# Nanobody variants against tRNA-specific adenosine deaminase

The target was tRNA-specific adenosine deaminase: MRNAGRREAGSGKRPRPGSPADEAGIAAALEEARKAASIGEVPVGAVVFRDGVVVVRAHNESVTRRDPTAHAELLALQQALSLLRTDRLNDCTLYVTLEPCAQCAGAIVLAKVGRVVFGAYDPKAGMGGSVGDVLRHPQLNHRPEVVAGMREEECGDLLAEFFRARR

Starting nanobody, numbered sequentially along its chain: EVQLLESGGGEVQPGGSLRLSCAASGFTVGRGSMHWYRQAPGKQREWVSTIYSSGSTKYAESVKGRFTISRDNAKNTLYLQMSSLRAEDTAVYYCARRYYFLRLHYVWGQGTLVTVKP

Predicted starting complex, target first:
Amino acid sequence: MRNAGRREAGSGKRPRPGSPADEAGIAAALEEARKAASIGEVPVGAVVFRDGVVVVRAHNESVTRRDPTAHAELLALQQALSLLRTDRLNDCTLYVTLEPCAQCAGAIVLAKVGRVVFGAYDPKAGMGGSVGDVLRHPQLNHRPEVVAGMREEECGDLLAEFFRARR
Amino acid sequence: EVQLLESGGGEVQPGGSLRLSCAASGFTVGRGSMHWYRQAPGKQREWVSTIYSSGSTKYAESVKGRFTISRDNAKNTLYLQMSSLRAEDTAVYYCARRYYFLRLHYVWGQGTLVTVKP
């Protein structure tokens, strides 16, 4: 159990699936998604939590940056790694309003994120179980704990309303 | 390839019941929300019901208490149990899945006709 720089399944600080901590995390990600919608960005939000507190908040910026890779998850992970001065996020939970795509699922695995909680499923591009499962691929050396469907109604409806209003 | 195949439509008397089925392939029904819509002759397609990955459900006010959405994950099939049918329930019924990539996009089945005789 004791290894330098590593906390294992015995960490007593991991939120339980659907706990008040997870509710707070997904709610914060939804707030970021609504900010994105208000400025014409696809309404996806992401936050990184550590020990029950927010480390970073991000939302989709692909329109603002003219960069189709500027997804909420990727921006949040990059900022968290920089802020925490670390090359792994194994004691963090990523909350995101939409199931990660292949890019972001890969980034989650590379950053060694401990837990991922996502809202709406993405049947077209999602790699948390919809199209495929990069998050829990059996041949990769890291698999976060995954909690899917947290506040799926609100996360999915926000996306649907955004796209319907913009045709 | 994602496909949705509705069945179970037909003619029924007012007050009658029908169960619609939607066989899905190319994705897992229980991983995400599934929807029923309907389109009456000369009308726009309207939302009827949704079931979410958690199993929670929502209904349009016009069908609440009369229709029940459900699914069987082992058979990858969505259902709509309709009871106390009325003439205004006459429509083609579609099951659907929403996609969010680049724009809102629905995958629809071909539909199944429900006719409630006057």

All structures and outcomes below were predicted by computation, and none was confirmed by experiment.

## Leucine 104 to aspartate

Our calculations indicated that leucine 104 to aspartate disfavored complex formation, so the starting design remained the running best. In the binder's CDR3 loop, Leu104 had rested against Ala160 and Phe163 on a target helix. The variant could not be placed reliably, but a short, charged side chain was probably a poor match for those nonpolar neighbors.

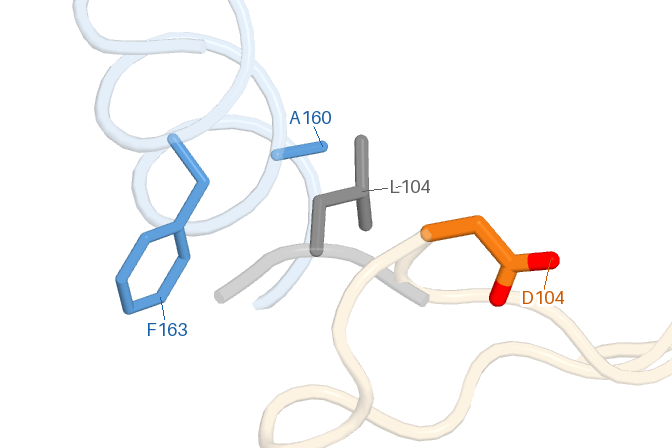
Leucine 104 to aspartate laid onto the earlier pose, with the old side chain gray, the new one orange, and target Ala160 and Phe163 blue. Here and below, any dashes link polar atoms that lie close in one sampled model; a bond that most other predictions lack is treated as absent in the text.

## Tyrosine 99 to glutamate

With tyrosine 99 to glutamate, the binder was predicted to bind far less avidly. Tyr99, also in CDR3, had lain against Pro123 and Lys124 in a target loop. Glutamate could in principle have paired with that lysine, yet no dependable complex emerged, suggesting that charge could not replace the ring's packing.

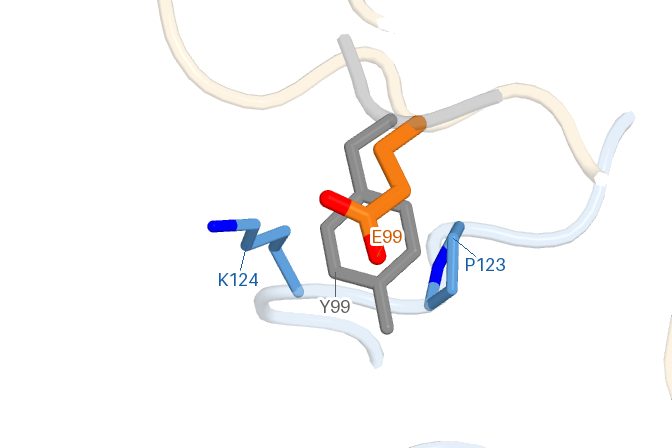
Tyrosine 99 to glutamate beside target Pro123 and Lys124.

## Tyrosine 99 to valine

Carrying tyrosine 99 to valine, the modelled binder engaged the target much less readily than the running best. Its position was uncertain. Valine offered a nonpolar surface but was probably too short to cover target Pro123 and Lys124 as tyrosine had.

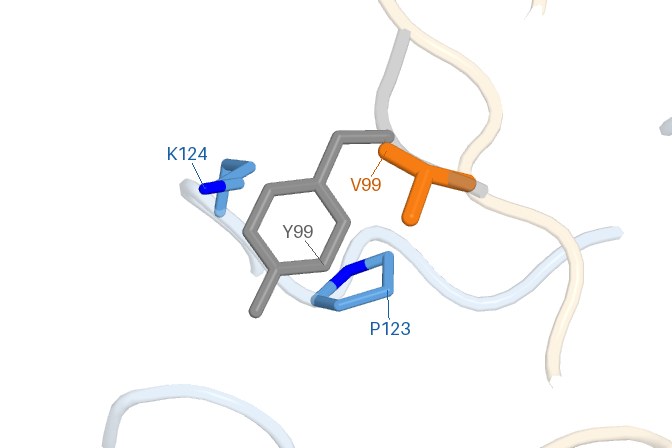
Tyrosine 99 to valine beside target Pro123 and Lys124.

## Tyrosine 52 to lysine

With tyrosine 52 to lysine, predicted binding went down sharply. The binder's Tyr52, in CDR2, had leaned on Glu152 and Glu153 of the target helix. Although lysine complemented their charge, the variant found no well-defined placement. A broad, rigid ring may have suited this surface better than a flexible cation, especially as binder Lys58 already formed a salt bridge with Glu153.

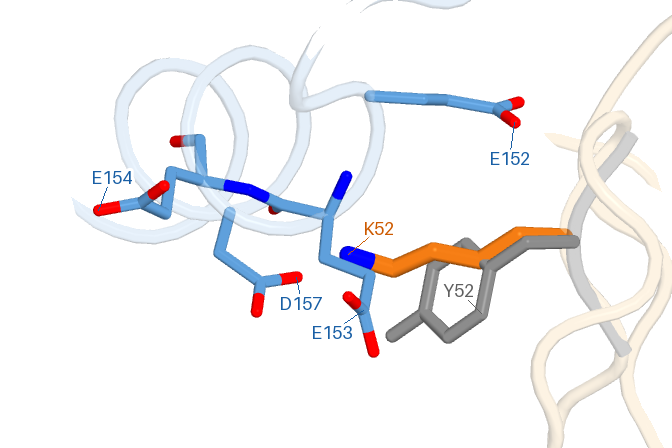
Tyrosine 52 to lysine laid onto the earlier pose, with target Glu152, Glu153, Glu154 and Asp157.

## Arginine 31 to aspartate and leucine 104 to alanine

When arginine 31 to aspartate and leucine 104 to alanine were applied together, binding was expected to weaken greatly. Arg31 in CDR1 had contacted target Tyr121 and Gly129 and hydrogen-bonded to the Gly129 backbone, while binder Leu104 had covered target Ala160 and Phe163. Shortening both side chains plausibly removed packing at two sites, but the resulting structure was unreliable and neither mutation was tested alone.

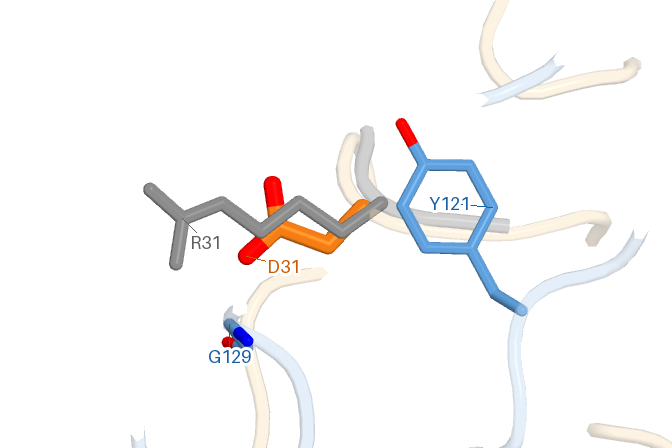
Arginine 31 to aspartate near target Tyr121 and Gly129.

## Leucine 104 to phenylalanine

The prediction for leucine 104 to phenylalanine was that binding would be severely compromised. Phenylalanine kept the position nonpolar, but the fit against target Ala160 and Phe163 gave way to an uncertain arrangement. Shape therefore seemed to matter beyond hydrophobicity, although the contacts did not explain why aspartate had cost less.

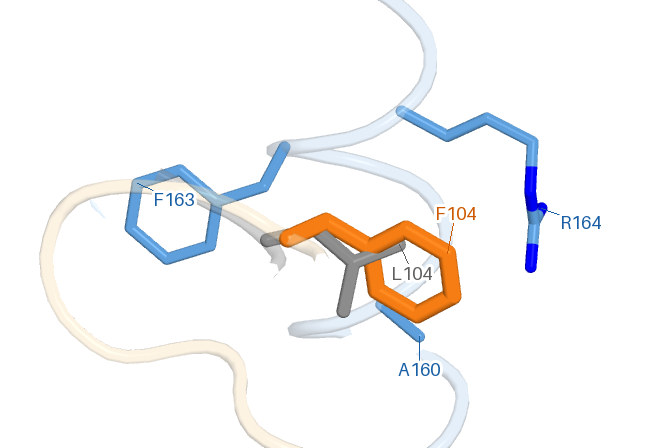
Leucine 104 to phenylalanine with target Ala160, Phe163 and Arg164.

## Glycine 32 to leucine

Our calculations indicated that glycine 32 to leucine strongly disfavored complex formation. Gly32 in CDR1 had only grazed target Tyr121 and Glu152, and the variant yielded no trustworthy interface. There may have been no room for a large side chain, or the loop may have needed the backbone angles that glycine allows.

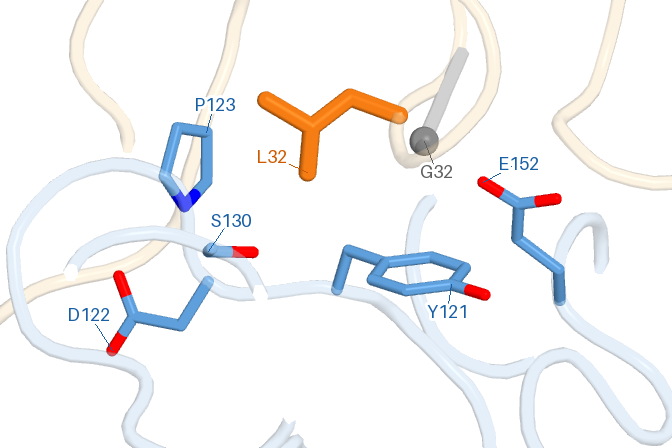
Glycine 32 to leucine laid onto the earlier pose, with target Tyr121, Asp122, Pro123, Ser130 and Glu152.

## Tyrosine 52 to lysine and leucine 104 to aspartate

With tyrosine 52 to lysine and leucine 104 to aspartate, the binder was expected to bind far less avidly than the running best. Each mutation had been unfavorable alone, and together they gave no settled complex. The new charges apparently did not make up for the ring on target Glu152 and Glu153 or the leucine on Ala160 and Phe163.

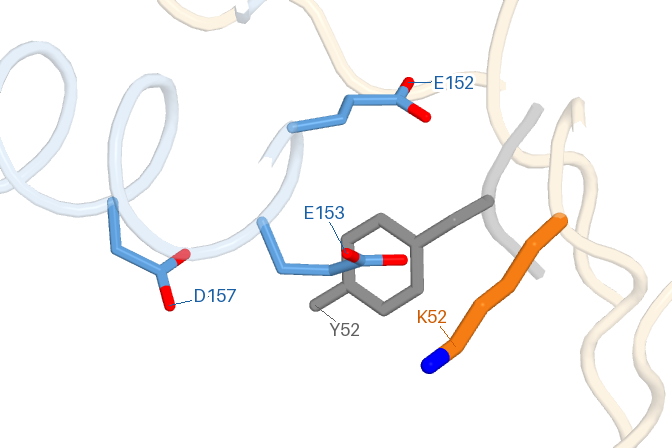
Tyrosine 52 to lysine with target Glu152, Glu153 and Asp157.

## Phenylalanine 101 to serine

Carrying phenylalanine 101 to serine, the modelled binder engaged the target far more readily, and this variant became the running best. Phe101 in CDR3 had touched target Lys124, and the much smaller serine kept that contact. The additions came elsewhere, as binder Arg98 reached target Ala160 and binder Leu104 reached target Arg164. Removing the bulky ring may have let CDR3 settle closer to the helix.

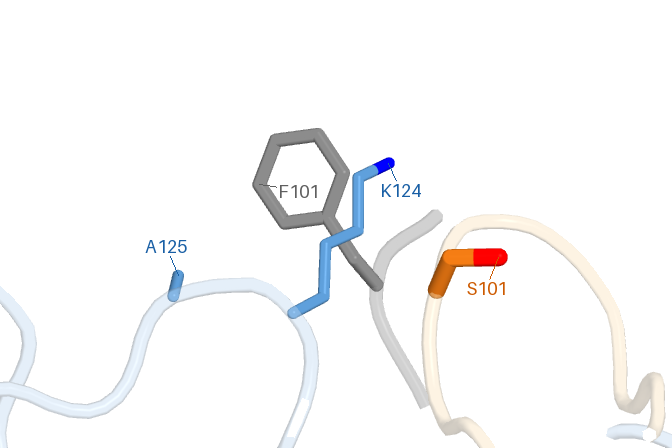
Phenylalanine 101 to serine beside target Lys124 and Ala125.

## Arginine 31 to methionine and tyrosine 100 to isoleucine

With arginine 31 to methionine and tyrosine 100 to isoleucine, predicted binding went up, and both mutations joined Ser101 in the running best. Met31 retained arginine's packing against target Tyr121 and Gly129 without its hydrogen bond. In CDR3, Ile100 likewise stayed on target Gly156, Leu159 and Ala160, giving up a hydrogen bond that Tyr100 had made to the Gly156 backbone. Binder Ser101 meanwhile left target Lys124 and hydrogen-bonded to Asp122.

Nonpolar packing thus seemed sufficient at both mutated sites, and the new serine bond may have helped. Neither mutation could be credited separately.

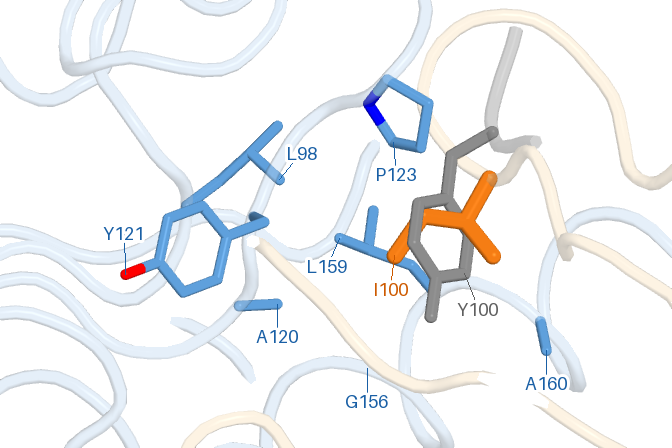
Tyrosine 100 to isoleucine among target Leu98, Ala120, Tyr121, Pro123, Gly156, Leu159 and Ala160.

## Tyrosine 99 to glycine

When tyrosine 99 to glycine was applied to the running best, binding was expected to weaken drastically. Glycine left no side chain to meet target Pro123 and Lys124 and may also have loosened CDR3. Even with the mutations carried forward, the binder had no clear position on the target.

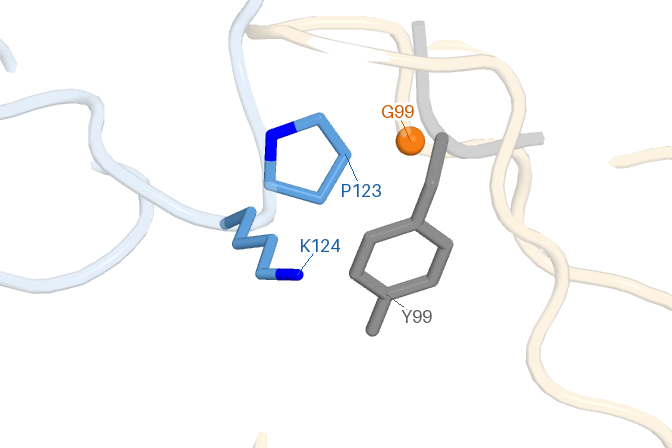
Tyrosine 99 to glycine beside target Pro123 and Lys124.

## Leucine 102 to aspartate

The prediction for leucine 102 to aspartate was that binding would be improved, and the mutation was carried into the running best. Leu102 in CDR3 had lain against target Lys124. Aspartate preserved that contact and added a salt bridge to the lysine, the likely source of the gain. Unlike glutamate at binder position 99, this acid supplied a complementary charge with the packing evidently intact.

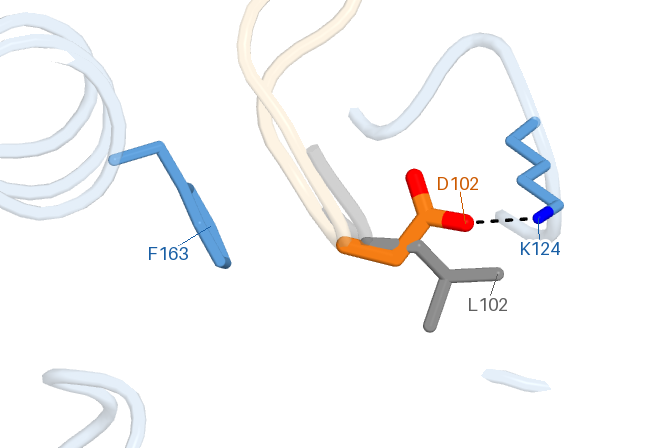
Leucine 102 to aspartate with target Lys124 and Phe163.

## Glycine 32 to arginine

Our calculations indicated that glycine 32 to arginine heavily disfavored complex formation. Glycine had just brushed target Tyr121 and Glu152, and although arginine might have paired with the glutamate, no credible arrangement appeared. Since nonpolar leucine had fared similarly, bulk or backbone geometry was a likelier cause than charge.

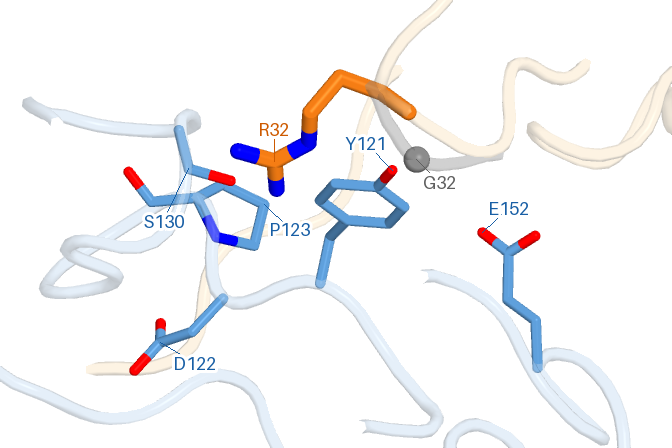
Glycine 32 to arginine laid onto the earlier pose, with target Tyr121, Asp122, Pro123, Ser130 and Glu152.

## Methionine 31 to phenylalanine and tyrosine 99 to phenylalanine

With methionine 31 to phenylalanine and tyrosine 99 to phenylalanine, the binder was predicted to bind much less avidly. One mutation stiffened and enlarged the side chain facing target Tyr121 and Gly129, while the other removed only a hydroxyl from the ring on Pro123 and Lys124. Either could have been responsible, and the modelled complex was too uncertain to tell.

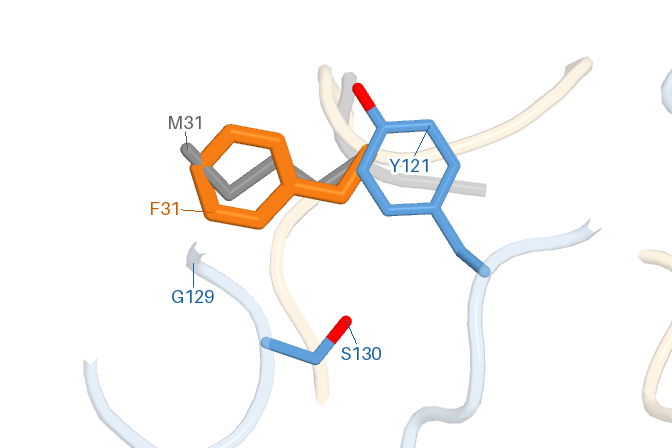
Methionine 31 to phenylalanine near target Tyr121, Gly129 and Ser130.

## Leucine 104 to threonine

With leucine 104 to threonine, computed binding fell steeply. In the running best, Leu104 had nestled against target Ala160 and Arg164, whereas the variant had no dependable placement. Threonine, shorter, more polar and branched near the backbone, probably could not fill the same space, which again pointed to a need for leucine's shape.

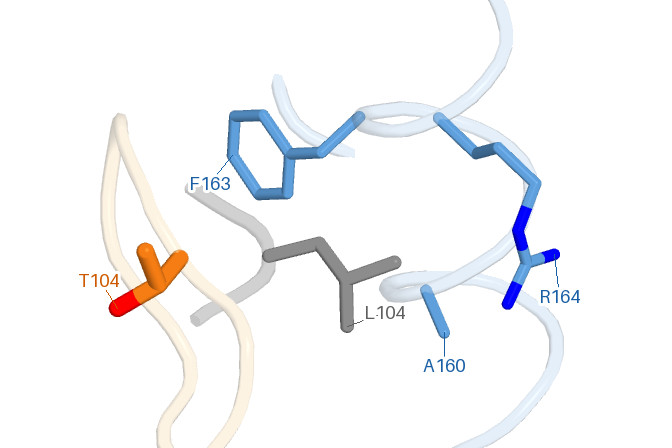
Leucine 104 to threonine laid onto the earlier pose, with target Ala160, Phe163 and Arg164.

## Tyrosine 99 to tryptophan and isoleucine 100 to valine

When tyrosine 99 to tryptophan and isoleucine 100 to valine were applied, binding was expected to weaken greatly. Tryptophan may have crowded target Pro123 and Lys124, while valine, a carbon smaller than isoleucine, may have left a gap at Gly156, Leu159 and Ala160. The interface was poorly defined, and the two effects could not be separated.

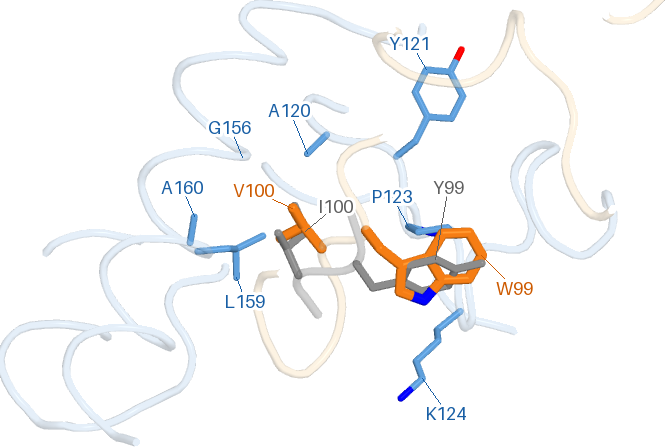
Tyrosine 99 to tryptophan and isoleucine 100 to valine, with target Ala120, Tyr121, Pro123, Lys124, Gly156, Leu159 and Ala160.

## Arginine 98 to tyrosine

The prediction for arginine 98 to tyrosine was that binding would be badly compromised. Arg98 in CDR3 had formed a salt bridge with Asp157 on the target helix. Neutral tyrosine could not reproduce that pairing, which plausibly explained why no convincing complex formed.

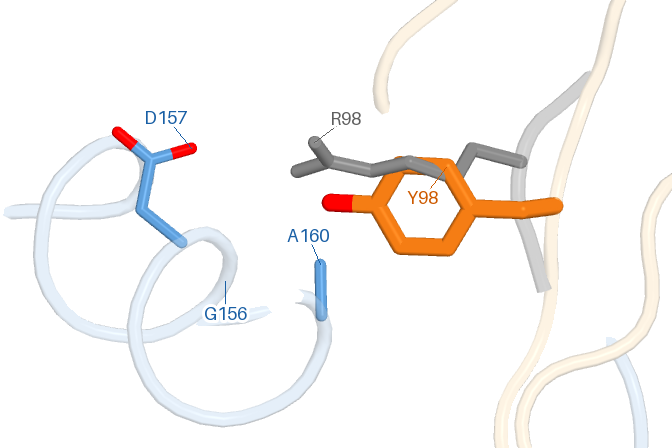
Arginine 98 to tyrosine with target Gly156, Asp157 and Ala160.

## The final design and what the predictions favored

The best design combined arginine 31 to methionine, tyrosine 100 to isoleucine, phenylalanine 101 to serine and leucine 102 to aspartate. It was predicted to bind far better than the start, with a confidently modelled interface.

Final sequence: EVQLLESGGGEVQPGGSLRLSCAASGFTVGMGSMHWYRQAPGKQREWVSTIYSSGSTKYAESVKGRFTISRDNAKNTLYLQMSSLRAEDTAVYYCARRYISDRLHYVWGQGTLVTVKP

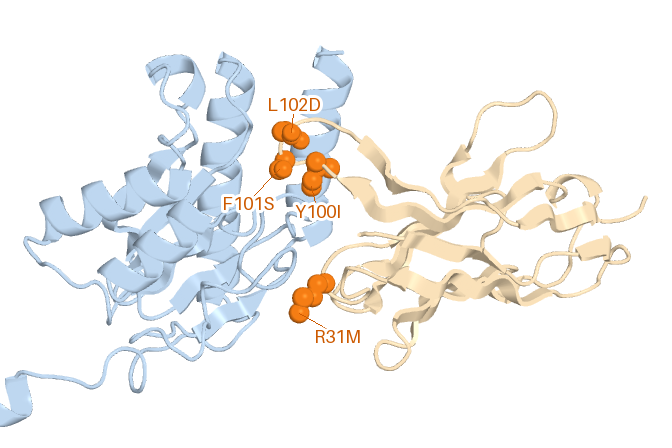
The final complex, with the target pale blue, the binder pale orange, and side chains that differ from the start as orange spheres.

Along the acidic stretch of the target helix, the predictions favored keeping the binder's Tyr52 ring on Glu152 and Glu153, and its Arg98 paired with Asp157. Binder Lys58 also paired with Glu153, and Ser33 and Ser53 hydrogen-bonded to Glu152, though those three were never varied. Further along the helix, aliphatic side chains were preferred, with binder Ile100 on target Gly156, Leu159 and Ala160, and binder Leu104 on Ala160 and Arg164.

At the target loops, the favored binder placed Met31 against Tyr121 and Gly129, and Tyr99 against Pro123 and Lys124. It had a small polar residue at position 101 for target Asp122, and an acid at 102 for target Lys124.

The predictions argued against bulk at binder position 32, a phenyl ring at 101, and every tested replacement of Tyr52, Arg98, Tyr99 or Leu104, some of which were tried only in pairs. A complementary charge was favored where it added to existing packing, and disfavored where it replaced the ring at 52 or 99.